User: Two sequences to work from. The target is the bacterial sulfurtransferase TusB: MLHTVNKSPTESDKLETCLRFTQAGHAVLLIENAVYAALAESAMAGQWPDKSSGITVYVLTPDLAARGLLGRDLHPDIRQIDYPGFVRLVTENDVVQSW
The starting design is a nanobody: EVQLVESGGGLVQPGGSLRLSCAASGRTSSIYIMAWFRQAPGQEREFVAGIMKIGGRELYADSVRGRFTNSRDNSKNTLYLQMNSLRAEDTAVYYCAAIQKEPIGPSGVKITNIYWGQGTLVTVSS

In silico complex, binder last:
Amino acid sequence: MLHTVNKSPTESDKLETCLRFTQAGHAVLLIENAVYAALAESAMAGQWPDKSSGITVYVLTPDLAARGLLGRDLHPDIRQIDYPGFVRLVTENDVVQSW
Amino acid sequence: EVQLVESGGGLVQPGGSLRLSCAASGRTSSIYIMAWFRQAPGQEREFVAGIMKIGGRELYADSVRGRFTNSRDNSKNTLYLQMNSLRAEDTAVYYCAAIQKEPIGPSGVKITNIYWGQGTLVTVSS
């Protein structure tokens, strides 16, 4: 299952709510303004699933670039993904929840 | 229940150009992405280029960025791929794909459906 989040934690509780509903095997993709949550200093510190959870968190690199964030330190367990990777995520997951 | 028909493939010399088209018909509502994939002999099918239905954001693999251009005609549900500066390594069968998200209830949960065309061969050879 793929979860997509497009709002920053300062705009809504959608990301926090999304993470409560994730399970092992799920993926979370941060797009648009939600990419701010991927910064190492974001308010999300300590709230991300660890590697043993079976949950994978992605952030879209083009959306980081559009916001001038490419040089910033990201949370170490969040993976950057390009457009081919974005299309792969969408096609590999039968179920998508948009937050 | 989306039908896709590709056309425009052919033989072209290195450095040449081709324009592929993909006409979509049937249940084209809820198409999320229209895309081009390609498959060379002995290789897996790989993403080439695409366009998001809403907002029109264009997506490109790095190997084709700057050489290939998406466009669409929404009145005809047709996706185009303009391929310039073609190289021998661009030789492949090119497939149109429609990635559709359909709701499965009132909750906003959606199922991904992927529809494929039959493919059009592009050969880049001198």
């Amino acid at each position: 299952m793929l979860h997509t989040v497009n709002k920053s934690p300062t705009e809504s509780d959608k990301l926090e709510t999304c993470l409560r509903f994730t399970q092992a095997g799920h993926a979370v993709l941060l797009i648009e303004n939600a990419v701010y949550a991927a910064l190492a200093e974001s308010a999300m510190a300590g709230q991300w699933p660890d590697k043993s959870s079976g949950i994978t968190v992605y952030v879209l690199t083009p959306d980081l670039a559009a916001r001038g964030l490419l040089g910033r330190d990201l949370h170490p367990d969040i993976r950057q993904i390009d457009y081919p990777g974005f299309v792969r995520l969408v096609t590999e997951n039968d179920v998508v929840q948009s937050w | 229940e989306v039908q896709l028909v590709e056309s425009g493939g052919g033989l072209v010399q290195p450095g040449g150009s081709l324009r592929l088209s993909c006409a979509a018909s049937g249940r084209t509502s809820s198409i999320y992405i229209m895309a081009w994939f390609r498959q060379a002999p002995g290789q897996e099918r790989e993403f080439v280029a695409g366009i998001m239905k809403i907002g029109g954001r264009e997506l490109y693999a790095d190997s084709v960025r700057g050489r290939f251009t998406n466009s669409r005609d929404n009145s005809k549900n047709t996706l185009y791929l303009q391929m310039n500066s073609l190289r021998a390594e661009d030789t492949a069968v090119y497939y149109c794909a429609a990635i559709q998200k359909e709701p499965i209830g009132p909750s906003g949960v959606k199922i991904t459906n992927i529809y494929w065309g039959q493919g059009t061969l592009v050969t880049v050879s001198s």
Where does the nanobody sit on the target?

Reply: Residues are numbered sequentially along each chain shown, so the nanobody numbers follow no antibody scheme. The site on TusB combines helix residues (D63, Y83, F86, V87, V90, T91) with a strand, V95 to S98, and the loop before it, N93 and D94. In the starting design, the binder's Y32, I33, F47 and L59 cover the greasy helix surface around F86. Its R57 forms a salt bridge with the target's D63 and lies against Y83. The third loop, CDR3, runs along the strand: I99 and I114 rest on T91, K101 on V96, and K110 and T112 hydrogen-bond to the strand and its loop. One awkward spot is the binder's D62, which lies near the target's D82, also negative. All of this, structures and binding effects alike, is computed, not measured.

User: Take that design as the baseline. What happens with R57→F + S107→T?

Reply: R57, in CDR2, holds D63 and Y83, while S107, in CDR3, only grazes Q97. The pair is expected to hurt binding, so the baseline stands. The model finds no placement of this variant clear enough to read new contacts from. A likely reason is charge: phenylalanine can stack on Y83 but cannot pair with the acid D63. The threonine came along too, so the blame can't be assigned.

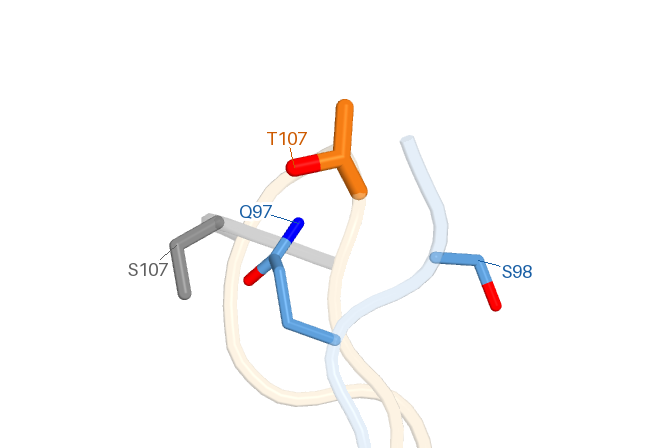
S107→T laid onto the earlier design's pose, with the old side chain in gray, the new one in orange, and the target's Q97 and S98 in blue. Each close-up shows one of several predicted models, with close polar atoms joined by dashes; the text goes by what most predictions agree on, which may be fewer bonds.

User: And I33→T + S107→Y?

Reply: I33, in CDR1, packs against F86; S107 is the same light neighbor of Q97. This variant ranks far lower than the baseline, which is kept. Again the predicted complex is too uncertain to list contacts. Threonine is smaller and more polar than isoleucine, which probably suits a greasy neighbor like F86 less well, but the tyrosine at 107 could also be at fault.

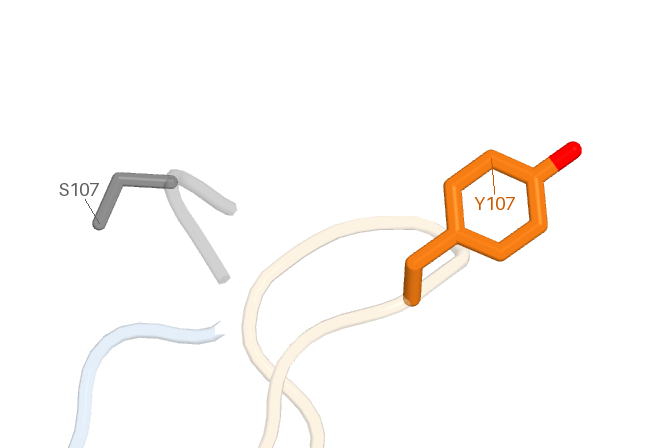
S107→Y laid onto the earlier design's pose, where no target residue is close enough to be drawn.

User: Suppose CDR2 changes at two places, R57→D + L59→V.

Reply: Here R57's salt bridge with D63 is at stake, along with L59's packing on Y83 and F86. In silico the variant underperforms by a wide margin, and the baseline doesn't move. No trustworthy pose comes out of the prediction. Aspartate puts a negative charge where the target already has one, so repulsion is a reasonable inference. Valine is also smaller than leucine, and the two effects aren't separated.

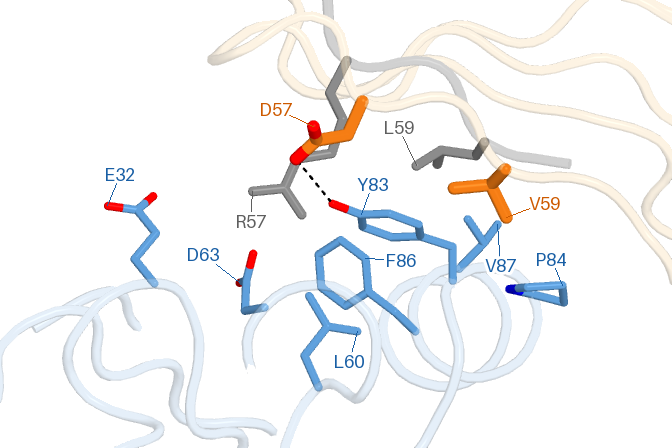
R57→D and L59→V, with the target's E32, L60, D63, Y83, P84, F86 and V87.

User: Moving to CDR3, what about I99→R + I111→Q?

Reply: I99 packs on T91, and I111 just brushes D94. The variant is computed to be strongly unfavorable and is dropped. Its position on the target is left unresolved. Arginine is long and charged where isoleucine was greasy, which may be a poor match for this packed spot. The glutamine swaps a greasy residue for a polar one too, so the cause remains shared.

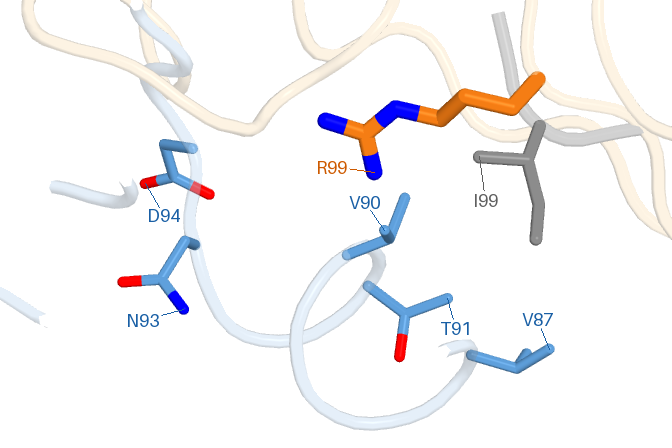
I99→R laid onto the earlier design's pose, near the target's V87, V90, T91, N93 and D94.

User: Would the opposite charge behave differently, as in I99→E + V109→L?

Reply: I99's partner is still T91, while V109 lies lightly along V95, V96 and Q97. This variant, too, is predicted to diminish binding greatly, and the baseline remains in place. No reliable contacts can be read for it. Position 99 has now been given a positive and a negative side chain, each in a heavily losing pair. That fits a preference for a greasy residue there, though each charge had a companion substitution.

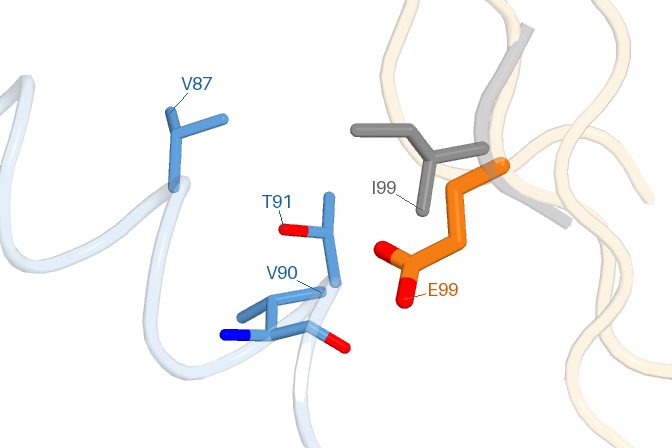
I99→E laid onto the earlier design's pose, near the target's V87, V90 and T91.

User: Next, S107→G + K110→R.

Reply: S107 barely meets Q97, and K110 contributes a backbone-to-backbone hydrogen bond with V96. The pair is predicted to boost binding by a large step, so this variant becomes the baseline. G107 now shares a backbone-to-backbone hydrogen bond with S98, and R110 forms a salt bridge with D94. Elsewhere, R57 adds a salt bridge with E32, I104 packs on V95, and the backbone of P106 hydrogen-bonds to Q97. Glycine's flexibility may help the loop follow the strand, but the two substitutions arrive together and their shares are unknown.

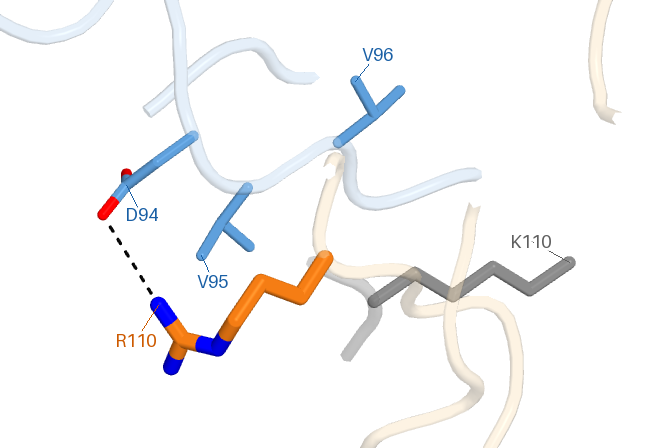
K110→R, with the target's D94, V95 and V96.

User: On that new baseline, how does L59→W + G107→Q do?

Reply: L59 packs on Y83 and F86, and G107 has its backbone bond to S98. The variant ranks far lower and isn't carried forward. The model no longer settles on a clear arrangement. Tryptophan is much bulkier than leucine and may not fit the same space, but glutamine replaces the newly introduced glycine at the same time, so either could be responsible.

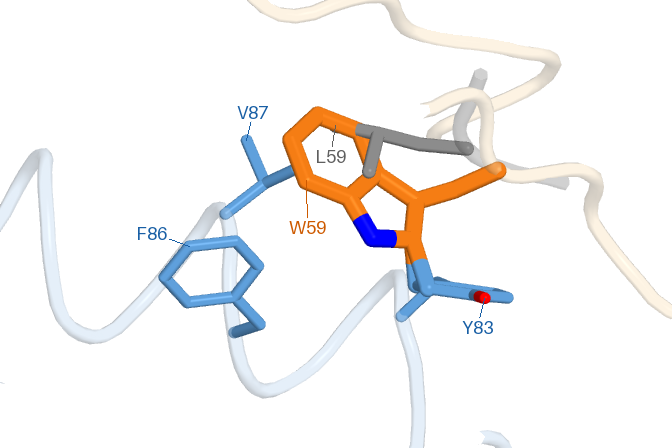
L59→W, with the target's Y83, F86 and V87.

User: What about G108→R + N113→D?

Reply: G108 lightly touches V96 and Q97; N113 has no steady contact with the target. Predicted binding is about level with the baseline, which is retained. R108 does pack on V95 and hydrogen-bond to Q97, while D113 still touches nothing. The extra contacts don't translate into a predicted gain, and the contact list doesn't say why.

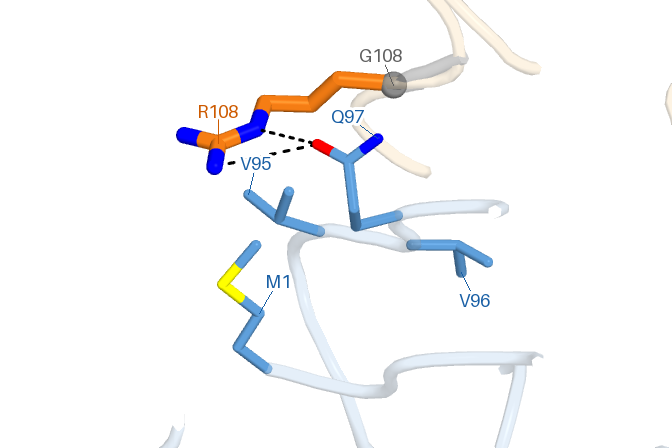
G108→R, with the target's M1, V95, V96 and Q97.

User: And Q100→T + K101→A, also in CDR3?

Reply: In the current baseline neither residue has a steady target contact; K101's earlier packing on V96 is already gone. The variant outperforms the baseline in silico by a plain margin and replaces it. T100 and A101 don't touch the target either. Nearby, I111 now packs on D94, while V109 gives up its packing on V96. That trade hardly accounts for the improvement, so its cause stays open.

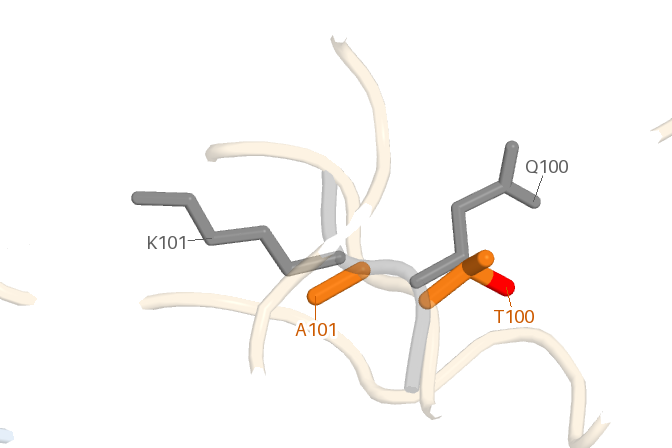
Q100→T and K101→A, where no target residue is close enough to be drawn.

User: From this updated baseline, try M52→Y + G56→S in CDR2.

Reply: M52 packs on F86, and G56 makes no steady contact. The pair is expected to hurt, so both substitutions are left out. Y52 still packs on F86 and S56 still touches nothing. V109 regains its packing on V96, but R57 loses its hydrogen bond to Y83. That loss may be part of the reason, since tyrosine keeps methionine's listed contact.

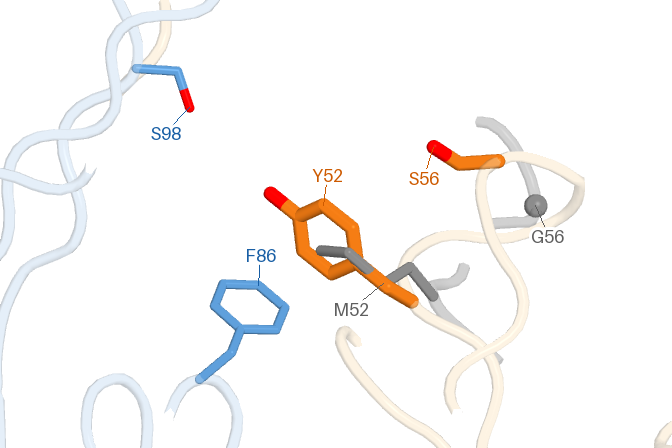
M52→Y and G56→S, with the target's F86 and S98.

User: Then G56→S with a different partner, G108→R?

Reply: G56 is free of the target, and G108 only skims V96 and Q97. This variant comes out roughly even with the baseline, which stays. S56 remains out of contact, and R108 again packs on V95 and hydrogen-bonds to Q97, again without a predicted benefit. Since G56→S looks tolerable here, M52→Y becomes the likelier weak point of the previous pair, though that is an inference.

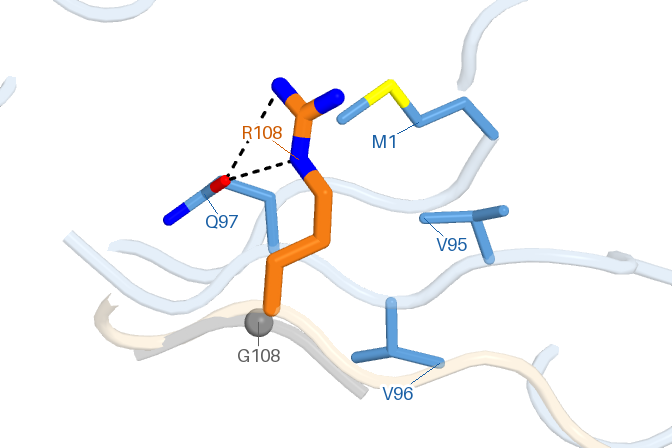
G108→R, with the target's M1, V95, V96 and Q97.

User: How about two conservative swaps, Y32→F + L59→I?

Reply: Y32 packs on V90, and L59 on Y83 and F86. The variant is computed to be unfavorable and goes no further. F32 keeps V90, but I59 holds only Y83 and loses F86; R57's hydrogen bond to Y83 also disappears. Isoleucine is as greasy as leucine but branched differently, so shape may matter at 59. The phenylalanine's share can't be ruled out.

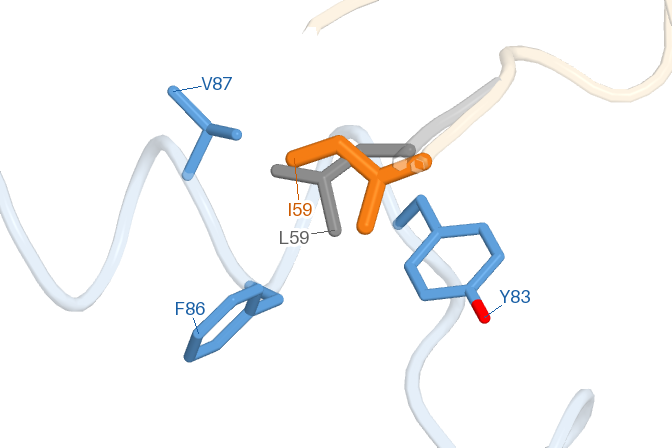
L59→I, with the target's Y83, F86 and V87.

User: And Y32→V + I111→F?

Reply: Y32's partner is V90. I111 packs on V90, D94 and V96 and shares a backbone-to-backbone hydrogen bond with D94. Predicted binding falls far below the baseline, which is unchanged. V32 has no steady contact, probably because valine is too small to replace tyrosine there. F111 keeps the backbone bond, V90 and V96, and swaps D94 packing for T91. R57 loses its bond to Y83 as well, so several changes coincide.

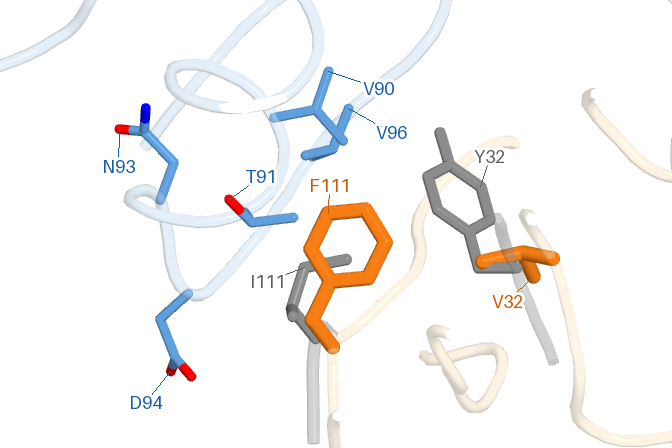
Y32→V and I111→F, with the target's V90, T91, N93, D94 and V96.

User: What if R57 becomes neutral but polar, in R57→N + P106→G?

Reply: R57 now has salt bridges with both E32 and D63, plus a hydrogen bond to Y83 and packing on it. P106 hydrogen-bonds to Q97 through its backbone. The variant ranks far below the baseline and is set aside. N57 has no steady contact, whereas G106 keeps the bond to Q97. Asparagine is shorter and uncharged, so it can't replace arginine's salt bridges. That points toward position 57, without clearing the glycine.

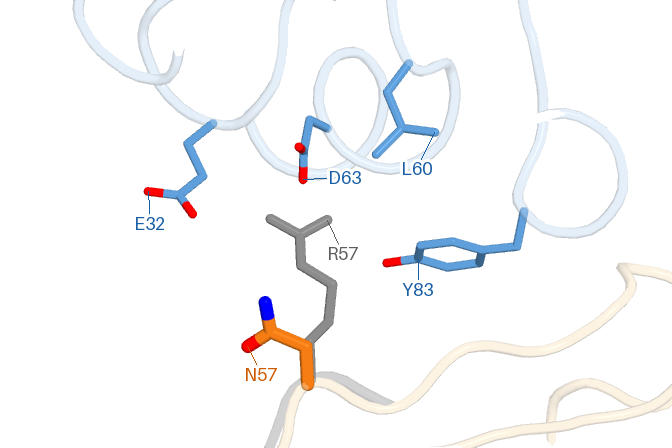
R57→N, with the target's E32, L60, D63 and Y83.

User: Next, G107→T + I111→L.

Reply: G107 has its backbone bond with S98, and I111 its packing on V90, D94 and V96 plus the backbone bond with D94. The pair underperforms in silico by a plain margin, leaving the baseline as it was. T107 keeps the S98 bond and adds hydrogen bonds to Q97 and S98, yet L111 retains only V90 and the backbone bond, and P106 loses its bond to Q97. The lost packing may outweigh the new polar contacts, but the two substitutions aren't separated.

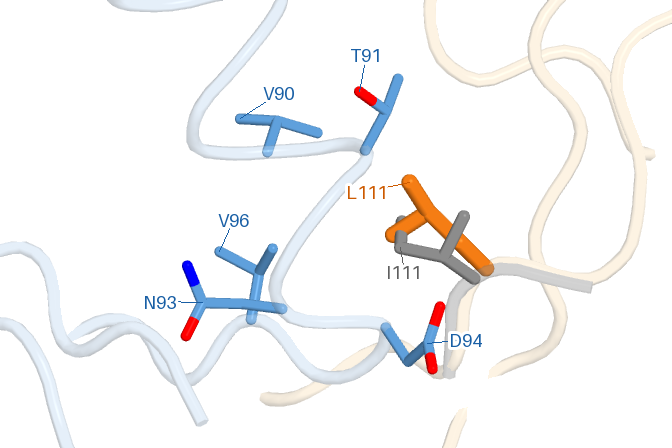
I111→L, with the target's V90, T91, N93, D94 and V96.

User: And R57→Y + I114→V?

Reply: R57 is the residue bridging E32 and D63, and I114 packs on T91. The variant is predicted to diminish binding, and the baseline holds. Y57 makes plenty of contacts: it packs on I31, L60, D63, Y83 and F86 and hydrogen-bonds to D63 and the backbone of E32. V114, however, loses T91, and L59 loses F86. Tyrosine carries no positive charge to pair with the two acids, which may be why its many contacts don't compensate.

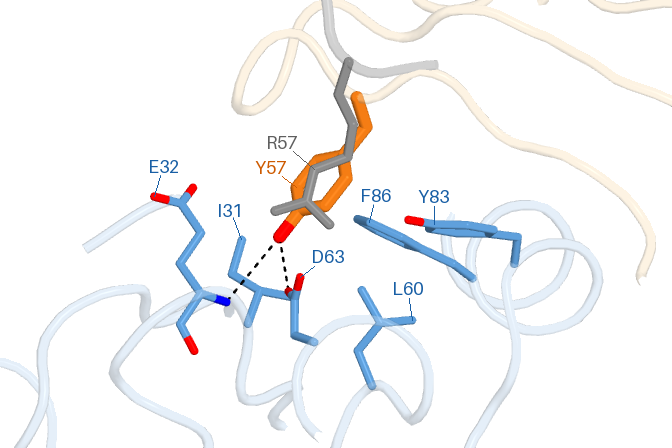
R57→Y, with the target's I31, E32, L60, D63, Y83 and F86.

User: So which design stands as the best overall?

Reply: The one carrying S107→G + K110→R and Q100→T + K101→A, predicted to bind far better than the starting design: EVQLVESGGGLVQPGGSLRLSCAASGRTSSIYIMAWFRQAPGQEREFVAGIMKIGGRELYADSVRGRFTNSRDNSKNTLYLQMNSLRAEDTAVYYCAAITAEPIGPGGVRITNIYWGQGTLVTVSS

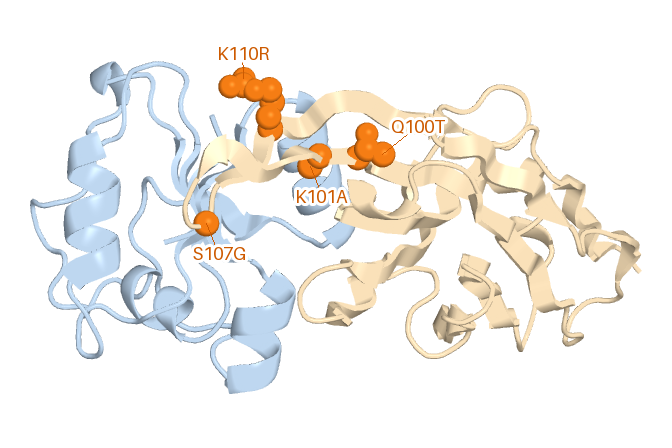
The whole final complex, with the target in pale blue, the binder in pale orange, and the side chains that differ from the start as orange spheres.

User: What does this target want from a binder?

Reply: The predictions favor a positive residue at 57, facing the target's acids E32 and D63 beside Y83. Phenylalanine, aspartate, asparagine and tyrosine all rank lower there, always alongside a second substitution. Around F86 and V90 they favor greasy or aromatic side chains: Y32, I33, M52 and L59. Leucine at 59 ranks ahead of the variants with valine, tryptophan or isoleucine, so size and shape seem to count as well as greasiness.

In CDR3, I99 and I114 suit T91, and charge at 99 looks best avoided. I111 fits among V90, D94 and V96; glutamine, phenylalanine and leucine there all appear in losing pairs. Along the strand, backbone hydrogen bonds from 106, 107, 109 and 111 run from D94 to S98. Glycine at 107 is in the best design, and the variants with larger residues there rank lower, though never tested alone. R110's salt bridge with D94 appears when it is introduced but isn't among the final design's listed contacts, so it is a weaker lesson.

Two cautions remain. More contacts don't guarantee a better prediction, as G108→R and R57→Y show, and residues off the interface can matter, as Q100→T + K101→A shows. The binder's D62 still sits near the target's D82; no variant tests it, but like charges facing each other are generally worth avoiding.